The target is a DUF1883 domain-containing protein from Enterobacter bugandensis: MDNVVAEKLFLKENDGVRVNSNDRCAIFLLNDFELNSFISALKRGMLTPVYQSTPVEVFSPSSEIWNVVICFQGAARKIRFNMERIESLD

The binder is a nanobody, a single antibody domain that grips with three loops, CDR1 to CDR3. The starting design: QVQLQESGGGLVQPGGSLRLSCAASGSTFPIFTMGWYRQVPGKERELVATITFDGNTNFADSARGRFTISRGNAKNTVYLQMNNLKPEDTAVYYCWSRVLSPGQTNTWGQGTQVTVSS

Predicted complex (target, then binder):
Amino acid sequence: MDNVVAEKLFLKENDGVRVNSNDRCAIFLLNDFELNSFISALKRGMLTPVYQSTPVEVFSPSSEIWNVVICFQGAARKIRFNMERIESLD
Amino acid sequence: QVQLQESGGGLVQPGGSLRLSCAASGSTFPIFTMGWYRQVPGKERELVATITFDGNTNFADSARGRFTISRGNAKNTVYLQMNNLKPEDTAVYYCWSRVLSPGQTNTWGQGTQVTVSS
């Protein structure tokens, strides 16, 4: 769990989030009811993120408050990142 | 690529019940979350209910206490039991699924009409 961060964010349908980092990562949008199942799956090895070089983007399927969950590979000695909101035209 | 097929919609009188079914196919990865959204013309699609692979459920306030959701993981199916239906439940109901591997992907069904009218 050392390489996982989460932040709550309201996103309109089709808005997104872009992560930039010195480490490879995977990003997920999960509601509160999914988050516990996600953490359990990670701990039990039932889910293995596919880490990608940044920028990594994800887009919201509906207008909700989301947990933006970022899983870092952990190759960098000190992980540095930022998160940007992407607004869709609509 | 995940494909979703819905069934069970139709016309029902107020106070009646319907059971919606959805079968997912074409997934090479476990489906993390399945569920249902609905849409009335001119409005945004709204959550009805979702269920994770391990049984965690989420309900919209309008559905809580009247609807139940279940899934069969072996066949990748999800069911919505709708009881005590009201005219305001009239909408197109969409099956929805989420896969998290290799990356997060959301898939929508084609929709099934539910009409609650006397």
């Amino acid at each position: 769990m050392d390489n996982v961060v989460a932040e709550k964010l309201f996103l309109k349908e089709n808005d997104g989030v872009r992560v930039n980092s010195n480490d490879r990562c995977a990003i997920f949008l999960l509601n509160d009811f999914e988050l516990n199942s996600f953490i359990s799956a990670l701990k039990r090895g039932m889910l293995t993120p596919v880490y990608q070089s940044t920028p990594v983007e994800v887009f919201s399927p509906s207008s909700e408050i989301w947990n933006v969950v970022i899983c870092f590979q952990g190759a960098a000695r000190k992980i540095r990142f930022n998160m940007e909101r992407i607004e869709s035209l609509d | 690529q995940v494909q979703l097929q819905e069934s069970g919609g139709g016309l029902v009188q107020p106070g009646g019940s319907l059971r919606l079914s959805c079968a997912a196919s074409g997934s090479t990865f476990p489906i993390f979350t399945m569920g249902w959204y609905r849409q009335v013309p001119g409005k945004e699609r709204e959550l009805v209910a979702t269920i994770t692979f391990d049984g965690n459920t989420n309900f919209a306030d309008s559905a809580r206490g009247r609807f139940t959701i279940s899934r069969g993981n072996a066949k990748n199916t999800v069911y919505l039991q709708m009881n005590n239906l009201k005219p305001e439940d009239t909408a197109v109901y969409y099956c929805w699924s989420r896969v998290l591997s290799p990356g997060q992907t959301n898939t929508w069904g084609q929709g099934t009409q539910v009409t609650v009218s006397s």

Every structure and ranking below is a computed prediction; nothing here has been measured in an assay. Residues are numbered sequentially along each chain as shown.

The site combines one face of a target helix (Phe33, Glu34, Ser37, Phe38, Ser40, Ala41, Arg44) with neighboring strands (Phe28, Leu29, Leu30, Glu57, Val58, Trp66) and loops (Asn31, Met46, Leu47, Val50, Gln52, Pro61). It is greasy in the middle, with polar and charged groups around it. In the starting model, the binder's CDR1 and CDR2 lie mostly over the helix, while CDR3 reaches the strands and loops. Each mutant below is compared with the template, the best design so far.

## Mutant 1: Phe32 to Arg

Phe32, in the binder's CDR1, rests against the target's Glu34, Ser37 and Phe38. The change swaps its aromatic ring for a long, positively charged chain. The mutant ranks far lower, so the template stays as it is. The model gives no trustworthy placement for Arg32. A likely reason is that Arg cannot replace the ring's nonpolar contact with Phe38.

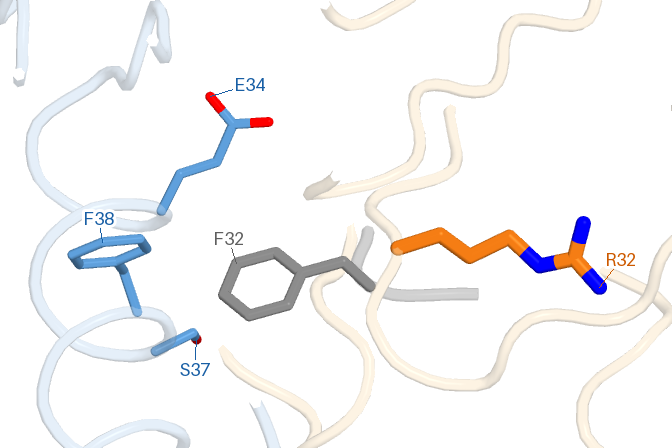
Phe32 to Arg, with the old side chain in gray, the new one in orange and target residues Glu34, Ser37 and Phe38 in blue. Throughout, dashed lines are the polar contacts of just the one model drawn; the discussion ignores those that don't recur across predictions.

## Mutant 2: Arg98 to Phe

Arg98, in CDR3, forms a salt bridge with the target's Glu34 and lies against Trp66. Phe keeps some bulk but has no charge. This mutant is a far poorer predicted binder, and the template is kept. No reliable new contacts can be read from the model, but the loss of a positive charge opposite Glu34 probably matters.

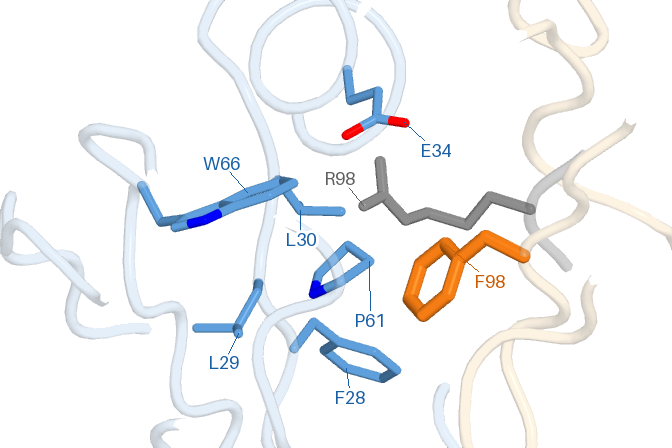
Arg98 to Phe, near target residues Glu34 and Trp66.

## Mutant 3: Thr33 to Ile, Phe53 to Tyr, Asp54 to Glu, Gln104 to Leu

Thr33 hydrogen-bonds to the target's Glu34. In CDR2, Phe53 touches Ala41 and Met46, and Asp54 hydrogen-bonds to Ser37. In CDR3, Gln104 contacts Phe28 and Leu29 and hydrogen-bonds to the backbone of Leu29. Together, the four changes underperform by a wide margin in silico, and none is kept. The predicted pose is too uncertain to show why. Ile33 and Leu104 cannot make the old side-chain hydrogen bonds, which may contribute, but the changes cannot be judged separately.

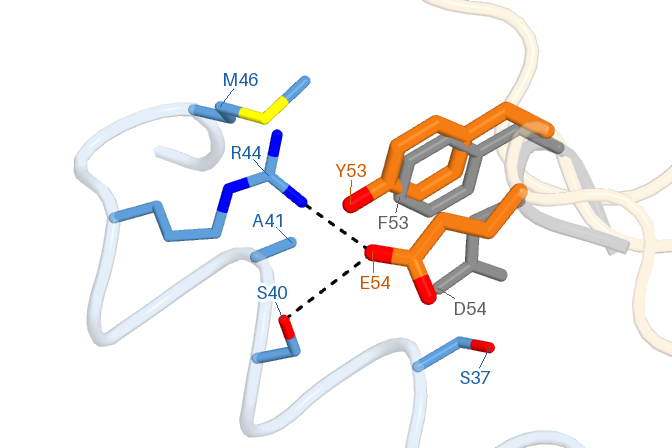
Asp54 to Glu and Phe53 to Tyr, near target residues Ser37, Ala41, Arg44 and Met46.

## Mutant 4: Phe53 to Ser, Thr57 to Val, Arg98 to His, Leu100 to Ile

Phe53 and Arg98 have the roles already described. Thr57 only grazes the target's Phe33, while Leu100 sits in a greasy patch formed by Phe28, Leu30, Phe38 and Leu47. The combination is computed to be highly unfavorable, and the template carries on unchanged. The new side chains have no dependable positions. Ser53 is much smaller and more polar than Phe, so lost nonpolar contact is one plausible factor among several.

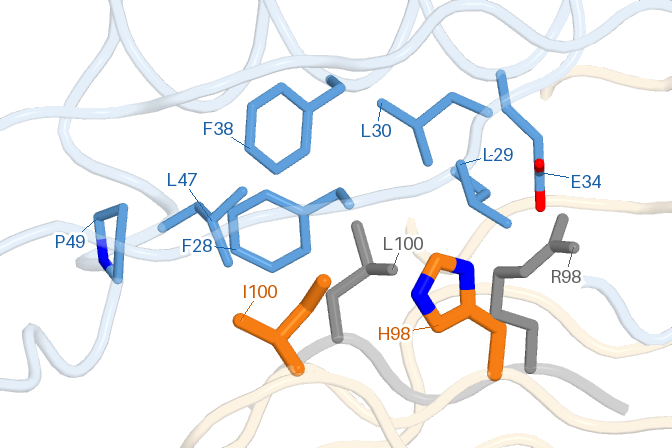
Leu100 to Ile and Arg98 to His, near target residues Phe28, Glu34, Phe38 and Leu47.

## Mutant 5: Asn56 to Leu, Thr57 to Asp, Arg98 to Tyr, Gln104 to Asn

Asn56 hydrogen-bonds to the target's Ser37; the other three positions are familiar. This mutant ranks far lower and is set aside. Here the model does show contacts: Leu56 meets Phe33, Tyr98 hydrogen-bonds to the backbone of Leu29 and touches Leu30, and Asn104 hydrogen-bonds to the backbone of Ile27. Phe32 also gains Leu30 and Leu47. These gains do not offset whatever is lost, perhaps including the salt bridge to Glu34.

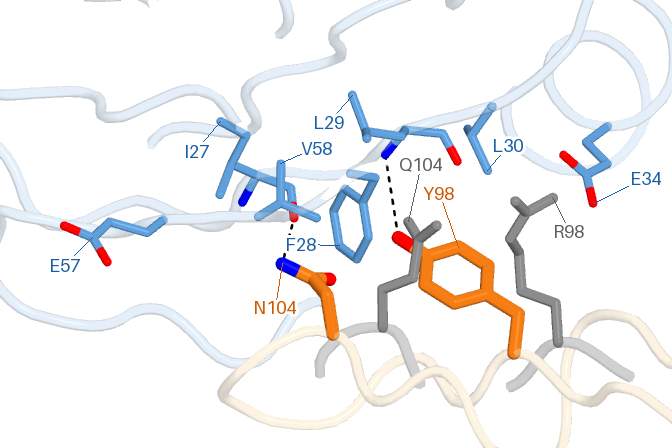
Arg98 to Tyr and Gln104 to Asn, near target residues Ile27, Phe28, Leu29 and Glu34.

## Mutant 6: Pro102 to His

Pro102, in CDR3, rests on the target's Val50. His is larger, more polar and aromatic. The mutant ranks about level with the template, which is retained. His102 still touches Val50, so this spot seems able to accept a different shape as long as that contact survives.

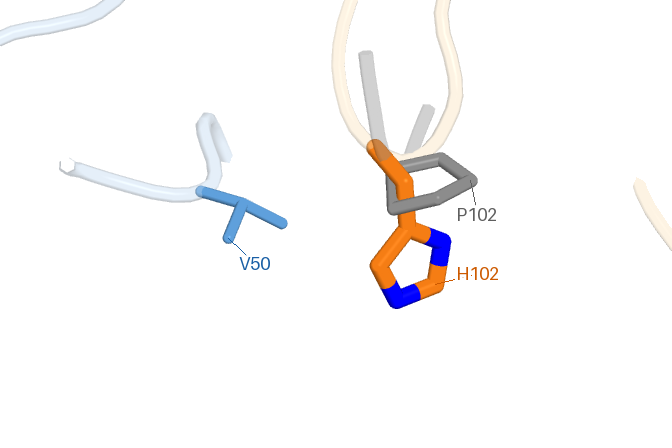
Pro102 to His, beside target residue Val50.

## Mutant 7: Phe32 to Gln, Arg98 to Phe, Leu100 to Phe, Pro102 to Val

These changes cover CDR1's aromatic contact with the helix, the salt bridge to the target's Glu34, the greasy patch under Leu100 and the contact with Val50. The mutant is a far poorer predicted binder, and nothing is taken from it. The model offers no firm pose. Arg98 to Phe fares just as badly alone, so it may account for much of the drop; the other three remain unresolved.

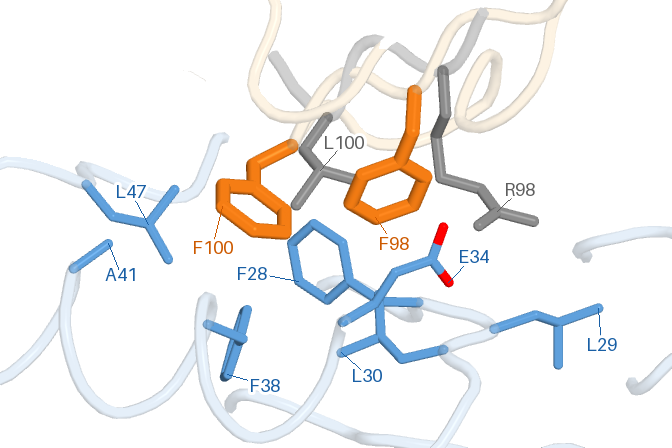
Leu100 to Phe and Arg98 to Phe, near target residues Phe28, Leu30, Glu34 and Phe38.

## Mutant 8: Phe32 to Trp, Asn58 to Gln, Leu100 to Ile, Gln104 to Tyr

Asn58, in CDR2, lies against the target's Phe33. Trp32 would keep an aromatic group at position 32, but a larger one, while Tyr104 replaces a side chain that hydrogen-bonds to the backbone of Leu29. The set underperforms badly in silico, leaving the template in place. Contacts cannot be assigned with confidence. The added bulk at positions 32 and 104 may be hard to fit, though the test does not separate them.

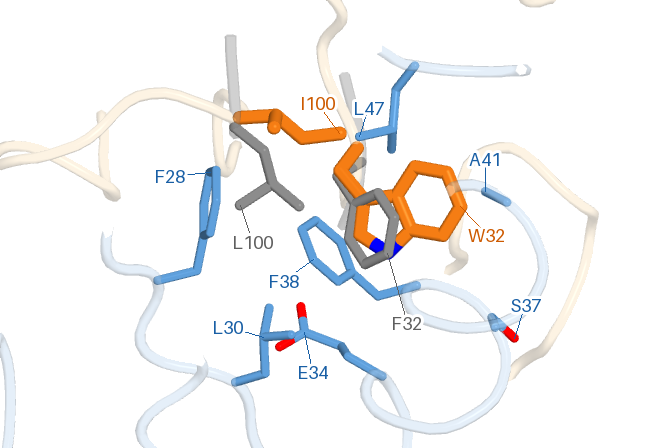
Phe32 to Trp and Leu100 to Ile, near target residues Phe28, Ser37, Phe38 and Leu47.

## Mutant 9: Thr33 to Phe, Phe53 to His, Thr57 to Ile, Asn58 to Ser

Thr33 hydrogen-bonds to the target's Glu34, Phe53 covers Ala41 and Met46, and Thr57 and Asn58 are both near Phe33. This group is computed to be far less favorable than the template, which does not change. The modelled interface is not clear enough to interpret. Phe33 is much bulkier than Thr and cannot form its side-chain hydrogen bond, a possible but unisolated cause.

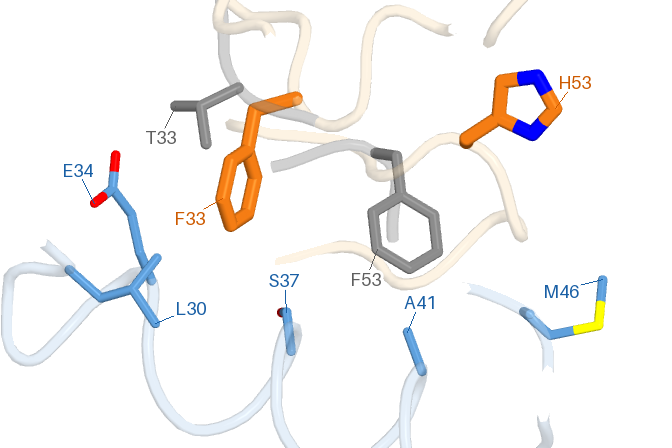
Thr33 to Phe and Phe53 to His, near target residues Glu34, Ser37, Ala41 and Met46.

## Mutant 10: Phe32 to Ile, Asn56 to Ile, Pro102 to Leu, Asn106 to Ser

Asn106, near the end of CDR3, touches the target's Pro61. The other positions contact the helix or, for Pro102, Val50. The mutant falls far below the template and is not adopted. Its new contacts are unreadable. Ile32 is greasy but lacks an aromatic ring, and Ile56 cannot hydrogen-bond to Ser37 through its side chain; either could contribute.

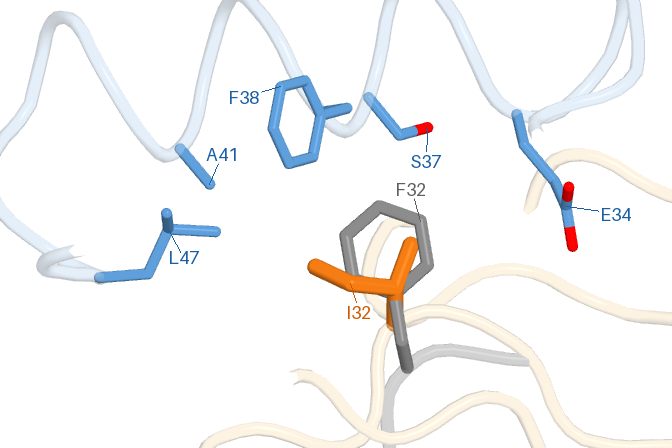
Phe32 to Ile, near target residues Glu34, Ser37, Phe38 and Leu47.

## Mutant 11: Asn106 to Glu

The change at Asn106 replaces a neutral polar side chain with a longer, negatively charged one beside the target's Pro61. This mutant ranks higher and becomes the template, with Glu106 carried forward. Glu106 touches Pro61 just as Asn did, so the listed contacts do not explain the gain.

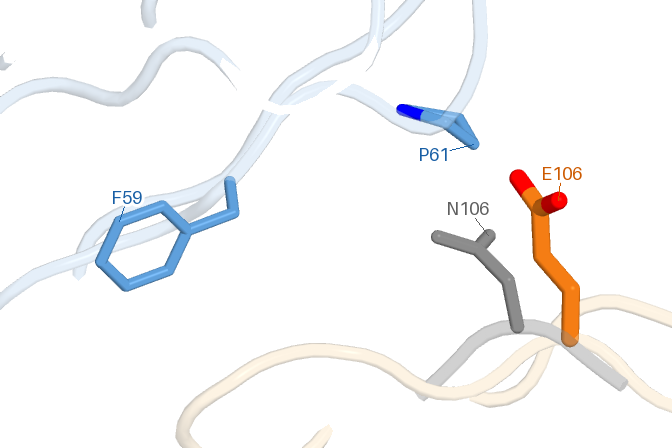
Asn106 to Glu, near target residues Phe59 and Pro61.

## Mutant 12: Phe29 to Trp, Phe32 to Lys, Ser101 to Glu, Gly103 to Asp

In the new template, CDR1's Phe29 rests on the target's Val50, and Phe32 now reaches Leu47 as well as the helix. Ser101 and Gly103 make only slight contact with Phe28 and Glu57. The four changes together rank far lower, so the template holds. No sound pose emerges. Lys32 puts a charge where a ring had met Phe38 and Leu47, which is one likely problem.

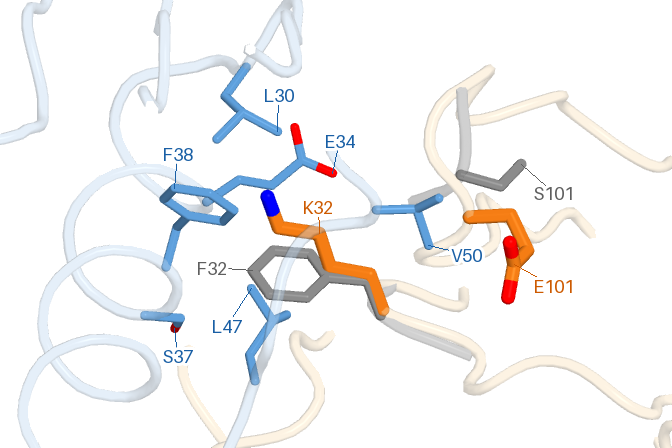
Phe32 to Lys and Ser101 to Glu, laid onto the earlier design's pose near target residues Glu34, Phe38, Leu47 and Val50.

## Mutant 13: Gly103 to Pro

Gly103 sits in CDR3 and just grazes the target's Glu57. Gly is the most flexible residue and Pro among the most rigid. The mutant outperforms the template in silico and replaces it, so Pro103 joins Glu106. Pro103 has no lasting contact with the target. The benefit may come from a stiffer loop, but the contacts cannot confirm that.

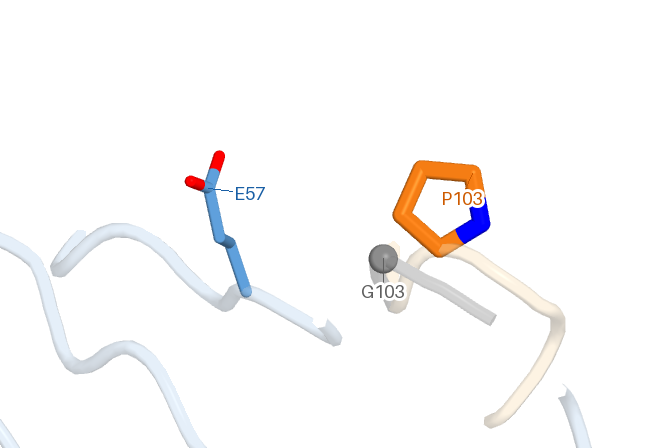
Gly103 to Pro, near target residue Glu57.

## Mutant 14: Phe53 to Leu, Asp54 to Glu, Asn56 to Ser, Pro102 to Ile

In this template, Phe53 touches the target's Ala41, Asp54 hydrogen-bonds to Ser37, Asn56 hydrogen-bonds to the backbone of Phe33, and Pro102 meets Val50 and Gln52. The combination is a better predicted binder, and all four changes enter the template. Glu54 now hydrogen-bonds to Ser37 and Ser40 and forms a salt bridge with Arg44. Leu53 moves to Leu47, Ile102 keeps both its contacts, and Ser56 barely reaches Ser37. Glu54's longer acidic chain may help, but the credit is shared.

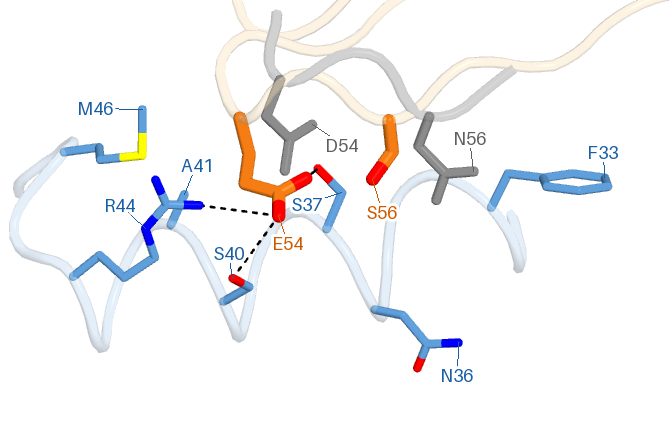
Asp54 to Glu and Asn56 to Ser, near target residues Phe33, Ser37, Ser40 and Arg44.

## Mutant 15: Phe29 to Ile, Phe32 to Leu, Ser56 to Thr, Ile102 to Asp

Phe29 and Ile102 both touch the target's Val50, Phe32 spans Glu34, Ser37, Phe38 and Leu47, and Ser56 does little. This mutant ranks lower, though not drastically, and the template remains. Ile29 loses steady contact, Leu32 keeps only Glu34 and Phe38, and Asp102 trades Val50 for a hydrogen bond to Gln52. Thr56 gains Phe33. Reduced nonpolar contact is the likely theme.

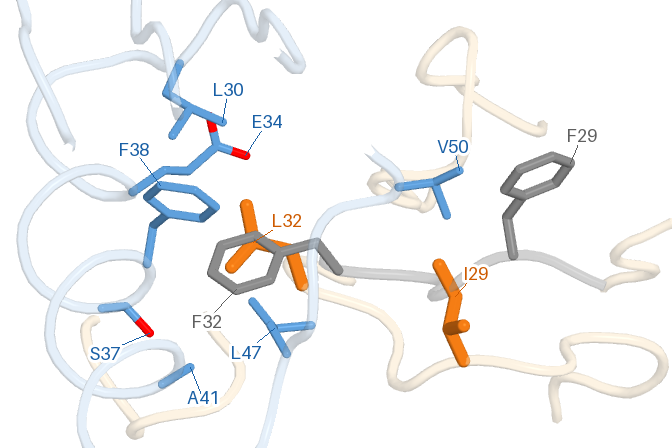
Phe32 to Leu and Phe29 to Ile, near target residues Glu34, Phe38, Leu47 and Val50.

## Mutant 16: Asn58 to Thr

Asn58 lies against the target's Phe33 from CDR2. Thr is similar in size and also polar. The result is essentially a tie, and Asn58 stays. Thr58 keeps the Phe33 contact, which fits the flat outcome, although Leu100 loses its touch on Leu47.

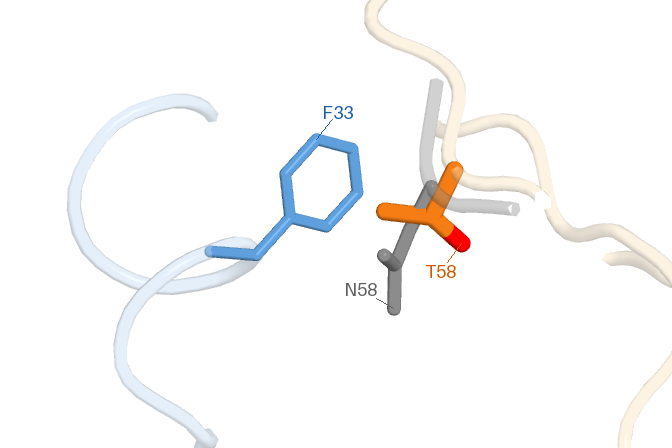
Asn58 to Thr, against target residue Phe33.

## Mutant 17: Glu54 to Asp, Ile102 to Pro, Gln104 to Gly, Glu106 to Arg

Glu54 bridges to the target's Arg44, Ile102 covers Val50 and Gln52, Gln104 hydrogen-bonds to the backbone of Leu29, and Glu106 rests on Pro61. Changed together, they make a far poorer predicted binder, so all four original residues stay. Asp54 keeps its hydrogen bonds to Ser37 and Ser40 but loses the salt bridge. Pro102 and Arg106 have no steady contact, and Gly104 only skims Pro61. With no side chain to speak of, Gly104 cannot do Gln's work, but no single change can be blamed.

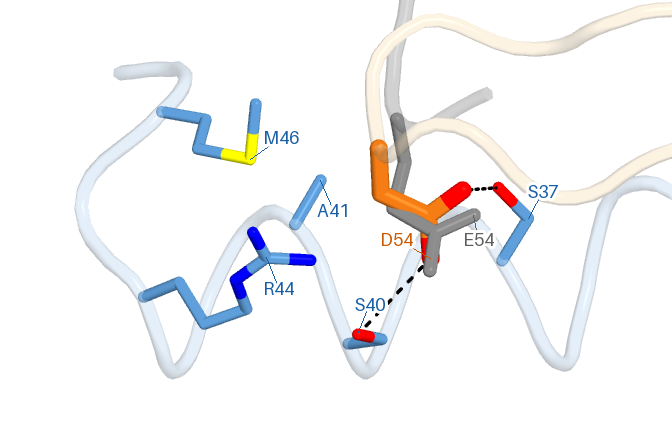
Glu54 to Asp, near target residues Ser37, Ser40, Ala41 and Arg44.

## Mutant 18: Leu100 to Tyr

Leu100 fills a greasy patch beside the target's Phe28, Phe38 and Leu47. Tyr brings a larger ring with a polar hydroxyl. The mutant ranks far lower, and Leu100 stays. Tyr100 actually gains Leu30 and a hydrogen bond to Glu34, but loses Leu47, while Glu54 loses Ser40 and Ala41. The contacts alone do not explain so large a drop; Tyr's extra bulk may disturb its surroundings.

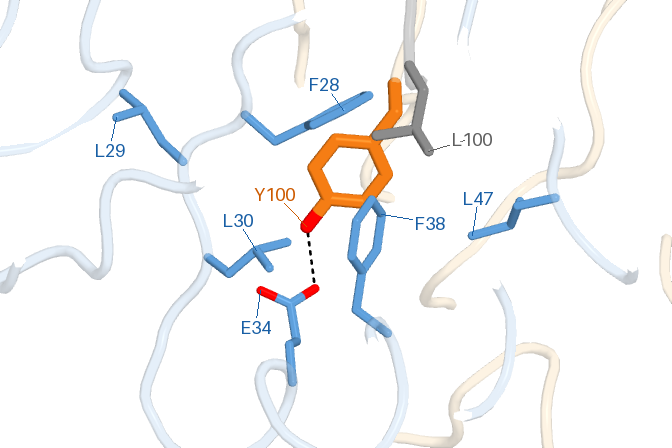
Leu100 to Tyr, near target residues Phe28, Glu34, Phe38 and Leu47.

## Mutant 19: Ile102 to Val

Ile102 touches the target's Val50 and Gln52. Val is also greasy, but slightly smaller. The two designs rank about equally, and the template keeps Ile. Val102 maintains both contacts, consistent with so small a change in size and character.

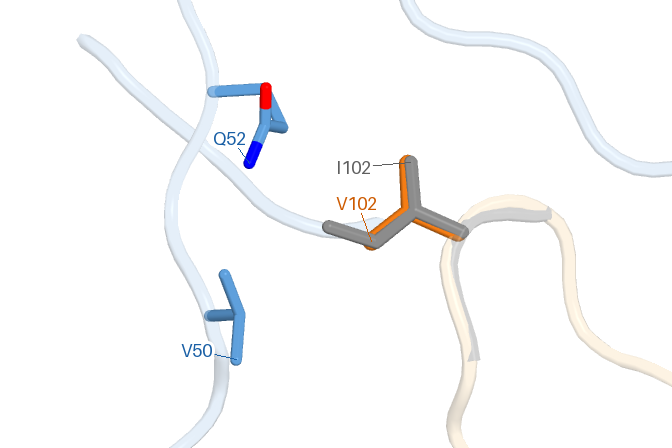
Ile102 to Val, beside target residues Val50 and Gln52.

## What this target wants from a binder

The best design is the template from mutant 14, which carries Leu53, Glu54, Ser56, Ile102, Pro103 and Glu106. It ranks far higher than the starting design: QVQLQESGGGLVQPGGSLRLSCAASGSTFPIFTMGWYRQVPGKERELVATITLEGSTNFADSARGRFTISRGNAKNTVYLQMNNLKPEDTAVYYCWSRVLSIPQTETWGQGTQVTVSS

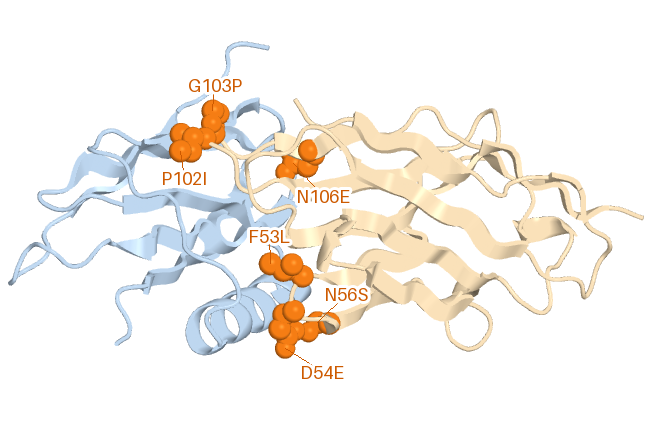
The whole final complex, with the target in pale blue, the binder in pale orange and the side chains that differ from the start as orange spheres.

The predictions favor a greasy center with well-placed charges around it. Phe32 and Leu100 carry that center, against the target's Phe38 and Leu47. Every replacement tried at either position ranks lower, though only Phe32 to Arg and Leu100 to Tyr are tested alone. A large aromatic ring suits position 32; a compact greasy side chain suits position 100.

Position 98 favors Arg, facing the target's Glu34. Phe fails there alone, and His, Tyr and Phe all appear in losing groups. Glu54 looks well suited to Arg44 and the nearby serines, but it arrived with other changes and an earlier group containing it failed. Gln104 is worth keeping for its hydrogen bond to the backbone of Leu29, since every group that replaced it ranks far lower.

At the edge of CDR3, Glu106 and Pro103 each help when tested alone, for reasons the contacts leave open. Position 102 is more forgiving: His matches Pro, and Val matches Ile. Position 58 accepts Asn or Thr against Phe33.

What the predictions advise against is losing the ring at 32, removing the positive charge at 98, or adding bulk at 100. Changes at Thr33 and Phe29 appear only in losing groups, so caution there is sensible but unproven.